The target is a DUF1798 family protein from Bacillaceae. Its site is a helical surface rich in aspartate and glutamate, interspersed with lysines and with aromatic and aliphatic side chains.

Target sequence: MADVIQTLTSYLHKENEKALRRLEERLQEEGYEPNFFGEVKPYVDEFYPKKDEWQELCKEWIKEEKPKYIAPNQIDSTEENLNNVVLQSFYTDTKVKRFKQMYQANKYVLESILTYKEKGNESI

Starting antibody Fv: VH: QVQLVQSGAEVKKPGASVKVSCKASGYTFIDYGIHWVRQAPGQGLEWMGRIFPRSGLAKYAPRLQDRVTMTRDTSTSTVYMELSSLRSEDTAVYYCARLETLSEVYWGQGTTVTVSS VL: DVVMTQSPLSLPVTLGQPASISCKSSQSLNRSSRSPDLNWFQQRPGQSPRRLIYWASIRDSGVPDRFSGSGSGTDFTLKISRVEAEDVGVYYCMQNRQTPWTFGQGTRLEIK

Modelled complex:
């Protein structure tokens, strides 16, 4: 069975990157208005269950394997920031500075987990 | 179309176990958590737990965690809930459900479990 | 556990009149990026539950607009602007802010 944490973390890393690109595109799109039921809801319907599974899997992983420099509160913060970033990326009245701060915080945690998993697959 | 089809009614004696199945169809099974909710006669709804079919990771209500086990078979798109050490107060209708916040909500038809001496 | 408390538990209503159901949680259900993790379910006699409202105020697909939800933090309300005969049943609030997910005790709506 493939490493589910690595698979879901890679997915969330891509979703974080897509969210930044989406906001940048929406900010430049003249006449764009978000459509919650037609656009946003179908998108986040697929995202939310994977994010929720990732959060619980990572917390169990940390409890069992106690990786250095990765703590349960970082997982909870990243889950909440991913919710914010993905949802807010559809709305042009988003406060961009705060959005980018959350994006960068997400990126660092997700990349830390991916790096840890790669080192764990290597003998040293 | 999305369907959750549950196994049939069960009659059990105190101390026994029951295993209820919930077969999903019409969607990508591993992408959504499956919840179990029960309802004793004339009573309200009680959340029992949830399993993520992709990973098999389950989380249970603390009141039940010593007696409930949720498993899945991805090859048949089926989730199982097993409740052991049955008591008369476990008599209820047991529902499986896809209860995501934004996704459409789907319920199984319910499985009546009766625990009597 | 987050305790969900509904009032009233029994709600007799005259057809065509409004109805209002209160739900209070023992902890805030707010999230920073979106509306609270509060849901309303309807269970008609002999049927599986049906979600009416999610995120405190968003009607689920196919739910008539006479149903509305409001509230934030710990205080929430479901309103029916004009009760119809098919609205008979039990209404539950539910939080999904944290596990275990918990329901209110239910409010039985009956036609006088």
């Amino acid at each position: 069975m493939a490493d589910v944490i690595q698979t879901l973390t890679s997915y969330l890393h891509k979703e974080n990157e897509k969210a930044l690109r989406r906001l940048e595109e929406r900010l430049q799109e003249e006449g764009y208005e978000p459509n919650f039921f037609g656009e946003v809801k179908p998108y986040v319907d697929e995202f939310y269950p994977k994010k929720d599974e990732w959060q619980e899997l990572c917390k169990e992983w940390i409890k069992e394997e106690k990786p250095k420099y990765i703590a349960p509160n970082q997982i909870d913060s990243t889950e909440e920031n991913l919710n914010n970033v993905v949802l807010q990326s559809f709305y042009t009245d988003t406060k961009v500075k705060r959005f980018k701060q959350m994006y960068q915080a997400n990126k660092y945690v997700l990349e830390s987990i991916l790096t840890y998993k790669e080192k764990g697959n290597e003998s040293i | 179309q999305v369907q959750l089809v549950q196994s049939g009614a069960e009659v059990k004696k105190p101390g026994a176990s029951v295993k209820v199945s919930c077969k999903a169809s019409g969607y990508t099974f591993i992408d959504y958590g499956i919840h179990w909710v029960r309802q004793a006669p004339g009573q309200g709804l009680e959340w029992m737990g949830r399993i993520f079919p992709r990973s098999g990771l389950a989380k249970y209500a603390p009141r039940l965690q010593d007696r409930v086990t949720m498993t899945r078979d991805t090859s048949t798109s089926t989730v199982y809930m097993e409740l052991s050490s049955l008591r008369s107060e476990d008599t209820a209708v047991y529902y499986c459900a896809r209860l995501e916040t934004l996704s459409e909500v789907y319920w199984g038809q319910g499985t009546t479990v009766t625990v009597s001496s | 556990d987050v305790v969900m408390t509904q009032s009233p538990l029994s709600l007799p209503v005259t057809l065509g009149q409004p109805a209002s159901i209160s739900c209070k949680s023992s902890q805030s259900l707010n999230r920073s990026s979106r509306s609270p993790d509060l849901n309303w379910f309807q269970q008609r006699p002999g049927q599986s539950p049906r979600r009416l409202i999610y995120w405190a105020s968003i009607r689920d697909s196919g739910v008539p607009d006479r149903f509305s939800g409001s509230g934030s933090g710990t205080d929430f309300t479901l309103k029916i602007s004009r009760v119809e005969a098919e609205d008979v049943g039990v209404y539950y609030c539910m939080q999904n802010r944290q596990t275990p997910w918990t329901f209110g005790q239910g409010t039985r709506l009956e036609i006088k």

All structures are computed, as is every verdict on whether a mutation strengthens or weakens binding; nothing is measured. Numbering runs sequentially along each chain and follows no antibody scheme. Each mutant is made from, and compared with, the working design, the best up to that point.

Heavy-chain R50G removes a CDR-H2 arginine whose contacts are unknown, because the starting design cannot be placed reliably on the target. Predicted affinity decreases, and Arg50 stays. The mutant's placement is also uncertain, so the structures offer no explanation.

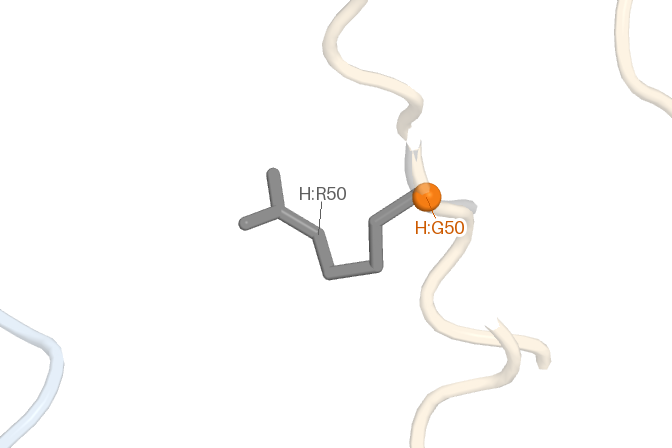
Heavy-chain R50G, with the old binder laid onto the new pose, the old side chain gray and the new orange; target residues, blue in other close-ups, are too distant to be drawn. Dashes in these pictures mark polar contacts in a single prediction; a bond that most other predictions lack is treated as absent in the text.

Heavy-chain D31S replaces a CDR-H1 aspartate, likewise without assignable contacts. The mutant is a far better predicted binder and becomes the working design. The Fv now has a defined pose, in which Ser31 only grazes target Pro49. The gain therefore probably comes from removing a negative charge near an acidic surface.

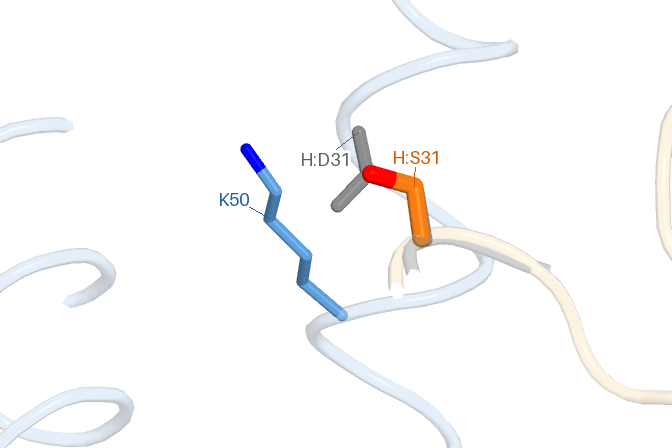
Heavy-chain D31S with target Lys50.

In CDR-H3, heavy-chain L102V shortens a leucine that lies against target Lys41, Val44 and Tyr48 and makes a backbone hydrogen bond to Lys41. Predicted affinity increases, and the mutation is carried forward. Valine keeps these contacts and adds target Asp45, while heavy-chain Thr101 meets Tyr48 and heavy-chain Glu104 forms a salt bridge with Lys41. A compact, β-branched residue may let the whole loop sit closer.

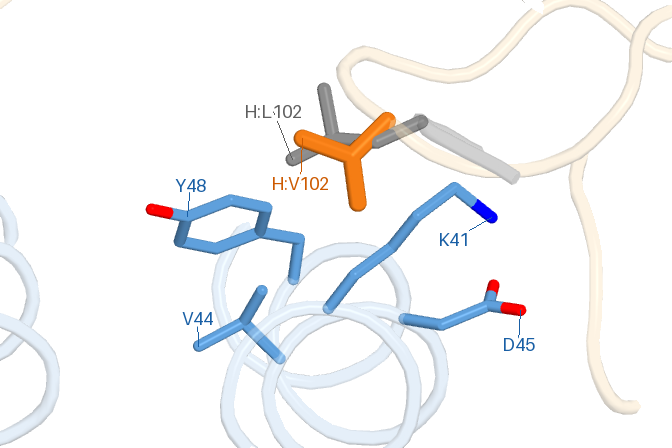
Heavy-chain L102V with target Lys41, Val44, Asp45 and Tyr48.

Heavy-chain F52W enlarges a CDR-H2 ring that rests on target Asp52, Glu53 and Glu56. It is predicted to be strongly deleterious. Tryptophan contacts target Pro49, Asp52 and Glu53 and hydrogen-bonds to Glu56, but the heavy chain loses the salt bridge from Lys59 to Glu56, the packing of Val102 on Lys41 and the hydrogen bond from Ser103 to Asp45. The larger ring seems to unsettle both CDR-H2 and CDR-H3.

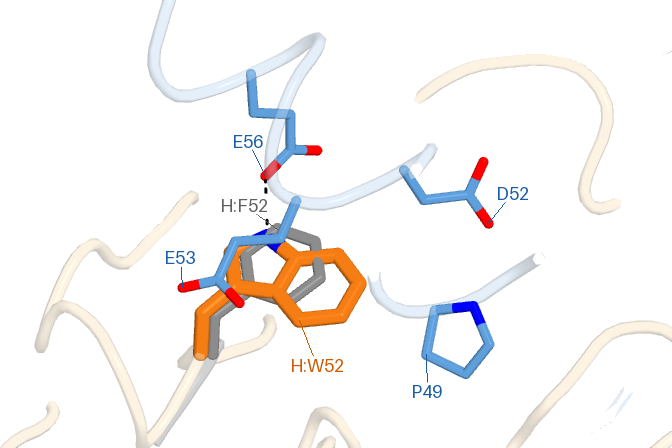
Heavy-chain F52W with target Pro49, Asp52, Glu53 and Glu56.

Heavy-chain L57N/E100F changes a leucine touching target Glu56 and Leu57, and a glutamate that touches target Pro49 near the like-charged Asp52. This mutant is far inferior by the score. Asn57 retains target Leu57 and hydrogen-bonds to Glu60, Phe100 retains Pro49, and light-chain Arg97 gains a salt bridge to target Glu80. However, heavy-chain Thr101 leaves Tyr48, and light-chain Ser32 loses its hydrogen bonds to Glu80 and Asn84. These losses may outweigh the relief of repulsion, though neither mutation can be blamed alone.

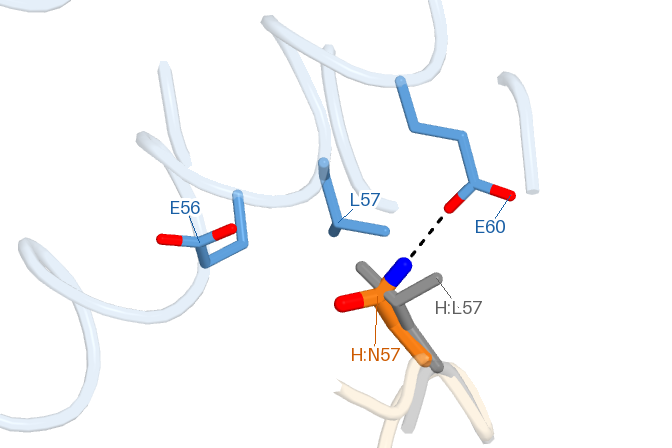
Heavy-chain L57N with target Glu56, Leu57 and Glu60.

Heavy-chain T101I/S103W alters two CDR-H3 residues, a threonine against target Tyr48 and a serine hydrogen-bonded to target Asp45. Predicted affinity decreases sharply. Ile101 still meets Tyr48, and Trp103 lies on Asp45 and Pro49, bonding to the Asp45 backbone. Yet heavy-chain Glu100 leaves Pro49, and target Lys41 loses both its packing with heavy-chain Val102 and its salt bridge with Glu104. The combined bulk probably displaces the loop.

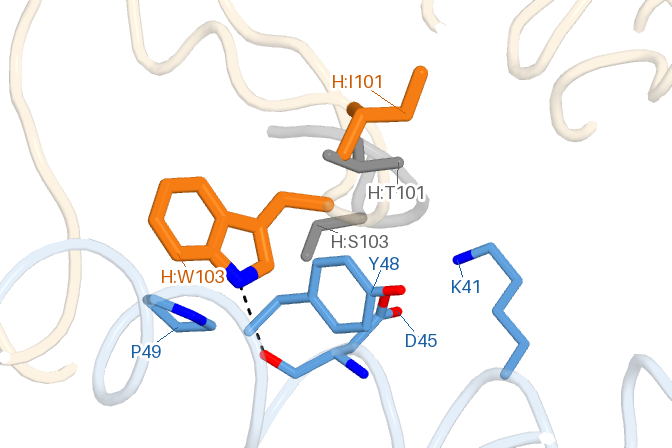
Heavy-chain T101I/S103W with target Lys41, Asp45, Tyr48 and Pro49.

Heavy-chain S55Y replaces a CDR-H2 serine that touches target Leu57 and hydrogen-bonds to Glu53 through both backbone and side chain. The result is a much poorer predicted binder. No reliable pose remains, suggesting that a large ring cannot fit where the small hydroxyl sits.

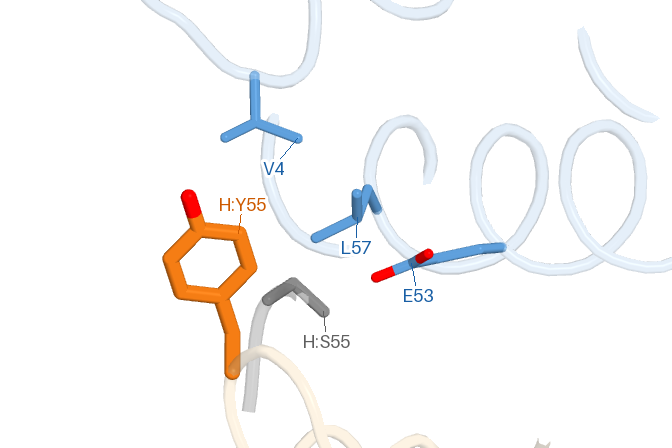
Heavy-chain S55Y with target Val4, Glu53 and Leu57.

Heavy-chain S55R exchanges the same serine, with its bonds to target Glu53, for a long, positive side chain. The mutation is predicted to be severely damaging. Arginine finds no consistent partner, and the Fv adopts a different pose. Together with the tyrosine result, this suggests that small size matters more here than complementary charge.

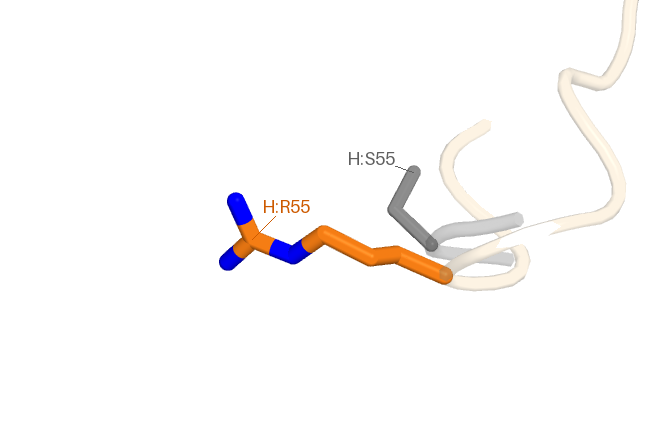
Heavy-chain S55R, with the old binder laid onto the new pose and no target residue near enough to be drawn.

Heavy-chain R54A truncates an arginine that lies along target Val4, Leu8 and Glu53 and forms a salt bridge with the last. Predicted affinity decreases greatly. Alanine merely brushes Glu53. Arginine likely serves twice over, with its aliphatic stem covering hydrophobic residues and its charged tip pairing with the carboxylate.

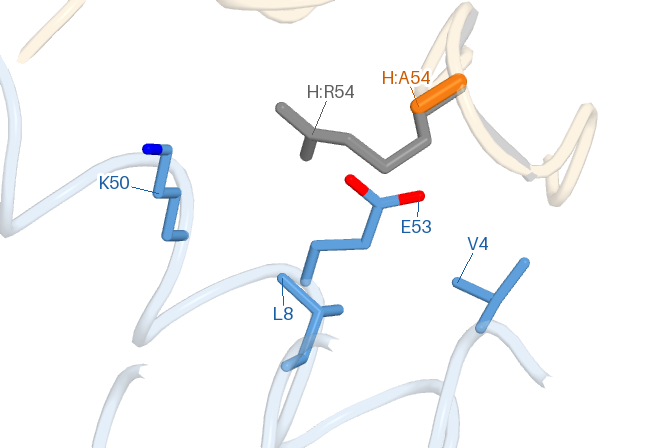
Heavy-chain R54A with target Val4, Leu8, Lys50 and Glu53.

Light-chain Y54V changes a framework tyrosine in contact with target Phe36. The mutant is inferior by the score. Valine makes no persistent contact, and although light-chain Ile58 now meets Phe36, this apparently does not make up for the lost aromatic pairing.

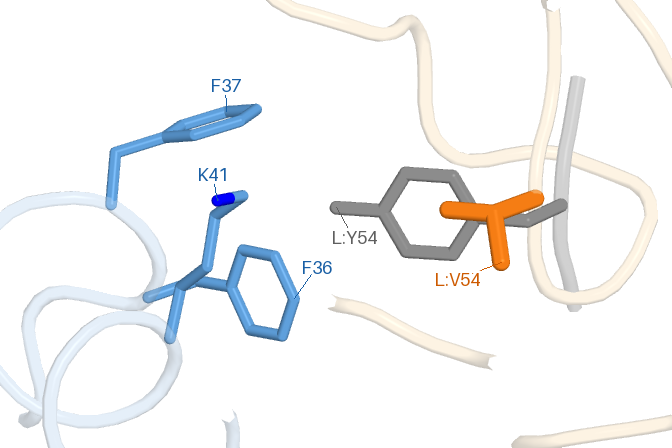
Light-chain Y54V with target Phe36, Phe37 and Lys41.

In CDR-L2, light-chain W55D/I58F replaces a tryptophan against target Phe36 and Tyr48 and an isoleucine against target Phe37. The pair is predicted to be deleterious. Neither new residue holds a contact. Light-chain Ser33 gains target Glu80 and Asn83, but light-chain Ser32 loses its bond to Asn84, and heavy-chain Thr101 leaves Tyr48. Aspartate is plausibly a poor match for an aromatic patch, although its effect is not isolated.

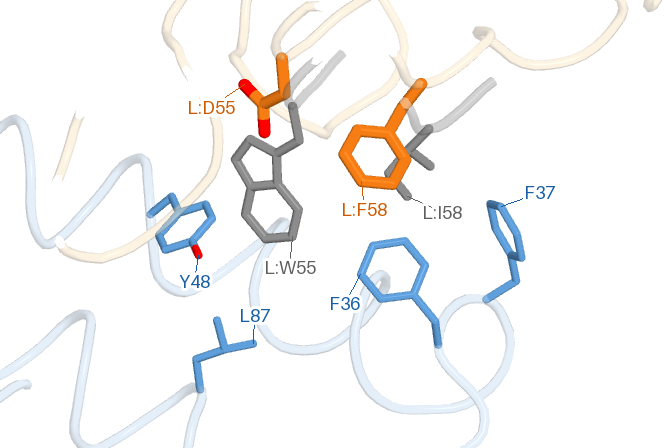
Light-chain W55D/I58F with target Phe36, Phe37, Tyr48 and Leu87.

Light-chain R31H/W55F changes that tryptophan together with a CDR-L1 arginine, which forms salt bridges with target Glu79 and Glu80 near the like-charged Lys51. The mutant is a poorer predicted binder. His31 touches only target Asn83, and Phe55 keeps Tyr48 but not Phe36, which light-chain Ile58 picks up. Among shifts in the heavy chain, Arg50 replaces Lys59 opposite target Glu56, and Val102 stops packing against Lys41. The lost light-chain salt bridges, the smaller ring or both could be responsible.

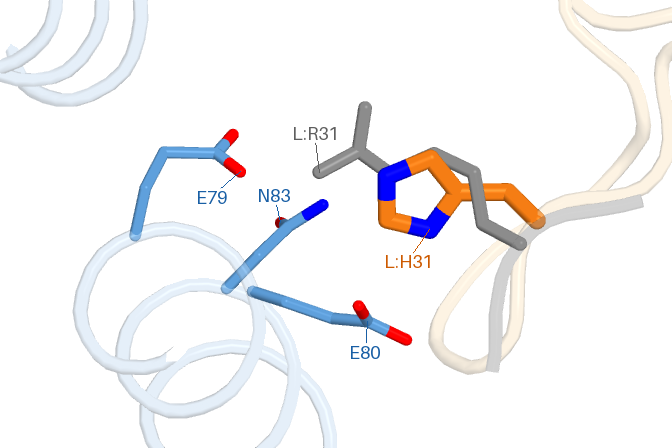
Light-chain R31H with target Glu79, Glu80 and Asn83.

Heavy-chain F52K puts a positive charge in place of the ring lying on target Asp52, Glu53 and Glu56. Predicted affinity decreases steeply. The Fv can no longer be placed with confidence, despite the acidic partners available. Since tryptophan also fares badly, the position seems to depend on the size and flat shape of phenylalanine.

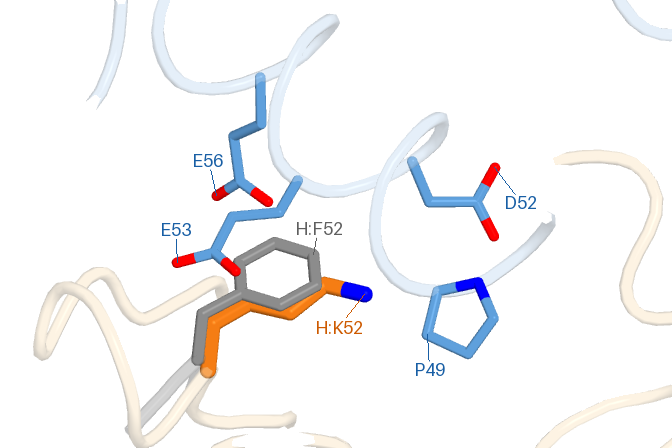
Heavy-chain F52K with target Pro49, Asp52, Glu53 and Glu56.

Heavy-chain L57Y/V102T changes the leucine on target Glu56 and Leu57 and the valine on target Lys41, Val44, Asp45 and Tyr48. The pair is predicted to be advantageous, and both mutations enter the working design. Tyr57 keeps the leucine's contacts and extends to target Glu60. Thr102 packs only against Tyr48, but retains the backbone bond to Lys41 and adds a hydrogen bond to Asp45. Elsewhere in the heavy chain, Arg50 gains a salt bridge with target Glu56, Ser55 reaches Val4 and Ser103 settles against Asp45. The broader ring and a hydroxyl on a valine-sized residue may both help, but their shares cannot be separated.

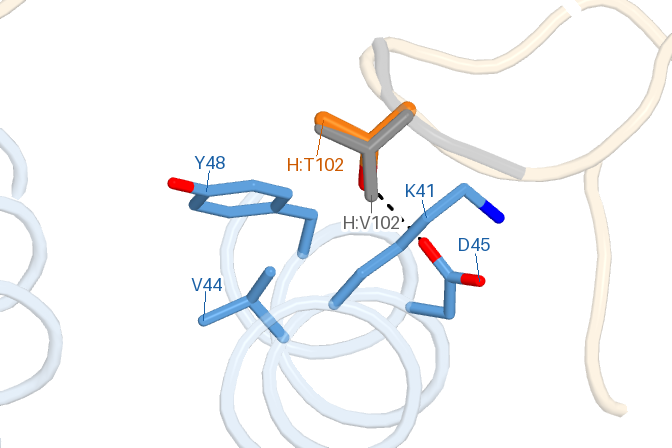
Heavy-chain V102T with target Lys41, Val44, Asp45 and Tyr48.

Heavy-chain T102M replaces the threonine that bonds to target Lys41 and Asp45 and touches Tyr48. The mutant is markedly inferior by the score. Methionine keeps the backbone bond and reaches target Phe36, Lys41, Val44 and Tyr48, but gives up the bond to Asp45. Heavy-chain Thr101 and Ser103 also lose their packing on Tyr48 and Asp45, respectively. Like leucine, this longer side chain may hold its neighbours away from the target.

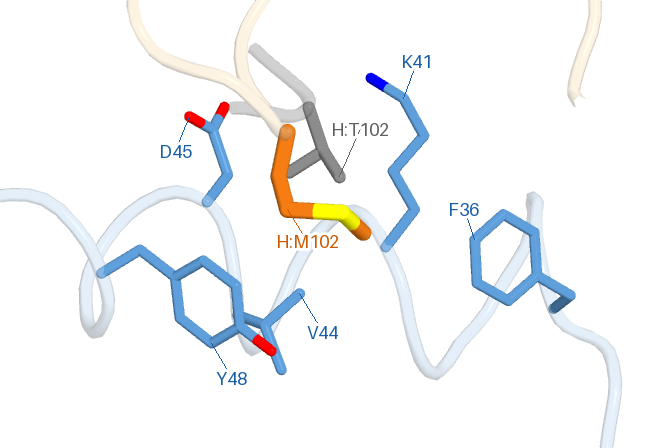
Heavy-chain T102M with target Phe36, Lys41, Val44, Asp45 and Tyr48.

The best design overall carries heavy-chain D31S/L57Y/L102T and an unchanged light chain. It is a far better predicted binder than the start, with a confidently modelled interface.

Final design: VH: QVQLVQSGAEVKKPGASVKVSCKASGYTFISYGIHWVRQAPGQGLEWMGRIFPRSGYAKYAPRLQDRVTMTRDTSTSTVYMELSSLRSEDTAVYYCARLETTSEVYWGQGTTVTVSS VL: DVVMTQSPLSLPVTLGQPASISCKSSQSLNRSSRSPDLNWFQQRPGQSPRRLIYWASIRDSGVPDRFSGSGSGTDFTLKISRVEAEDVGVYYCMQNRQTPWTFGQGTRLEIK

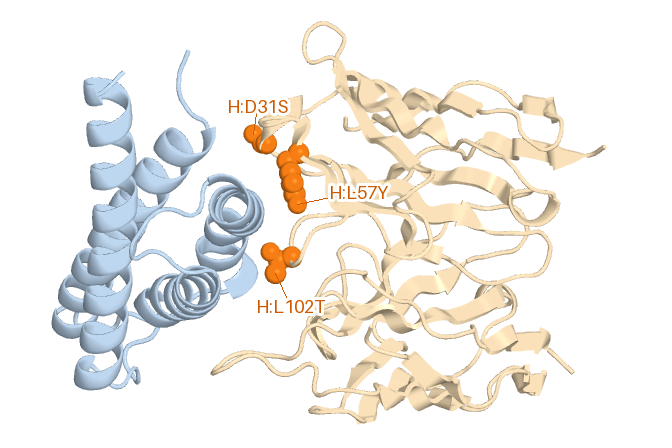
The whole final complex, with the target pale blue, the binder pale orange and side chains that differ from the start as orange spheres.

The predictions favor a binder that meets this acidic site with well-placed positive charges and closely fitted side chains. In the heavy chain, CDR-H2 carries much of the interface: Arg54 pairs with target Glu53, and Arg50 and Lys59 with target Glu56, alongside phenylalanine at 52 and a small hydrogen-bonding serine at 55. Tyrosine at 57 is favored in combination with threonine at 102. CDR-H3 fares best with compact residues at 101 to 103, β-branched at 102, against target Lys41, Asp45 and Tyr48. In the light chain, the predictions favor keeping Arg31 opposite target Glu79 and Glu80, Ser32 bonded to Glu80 and Asn84, and Tyr54, Trp55 and Ile58 around the target's aromatic patch.

They disfavor aspartate at heavy-chain 31, truncation of heavy-chain Arg50 or Arg54, and added bulk at heavy-chain 52, 55 or 102. Positive charge at heavy-chain 52 or 55 is no substitute for fit, and extra contacts at one residue tend not to pay when its neighbours lose theirs.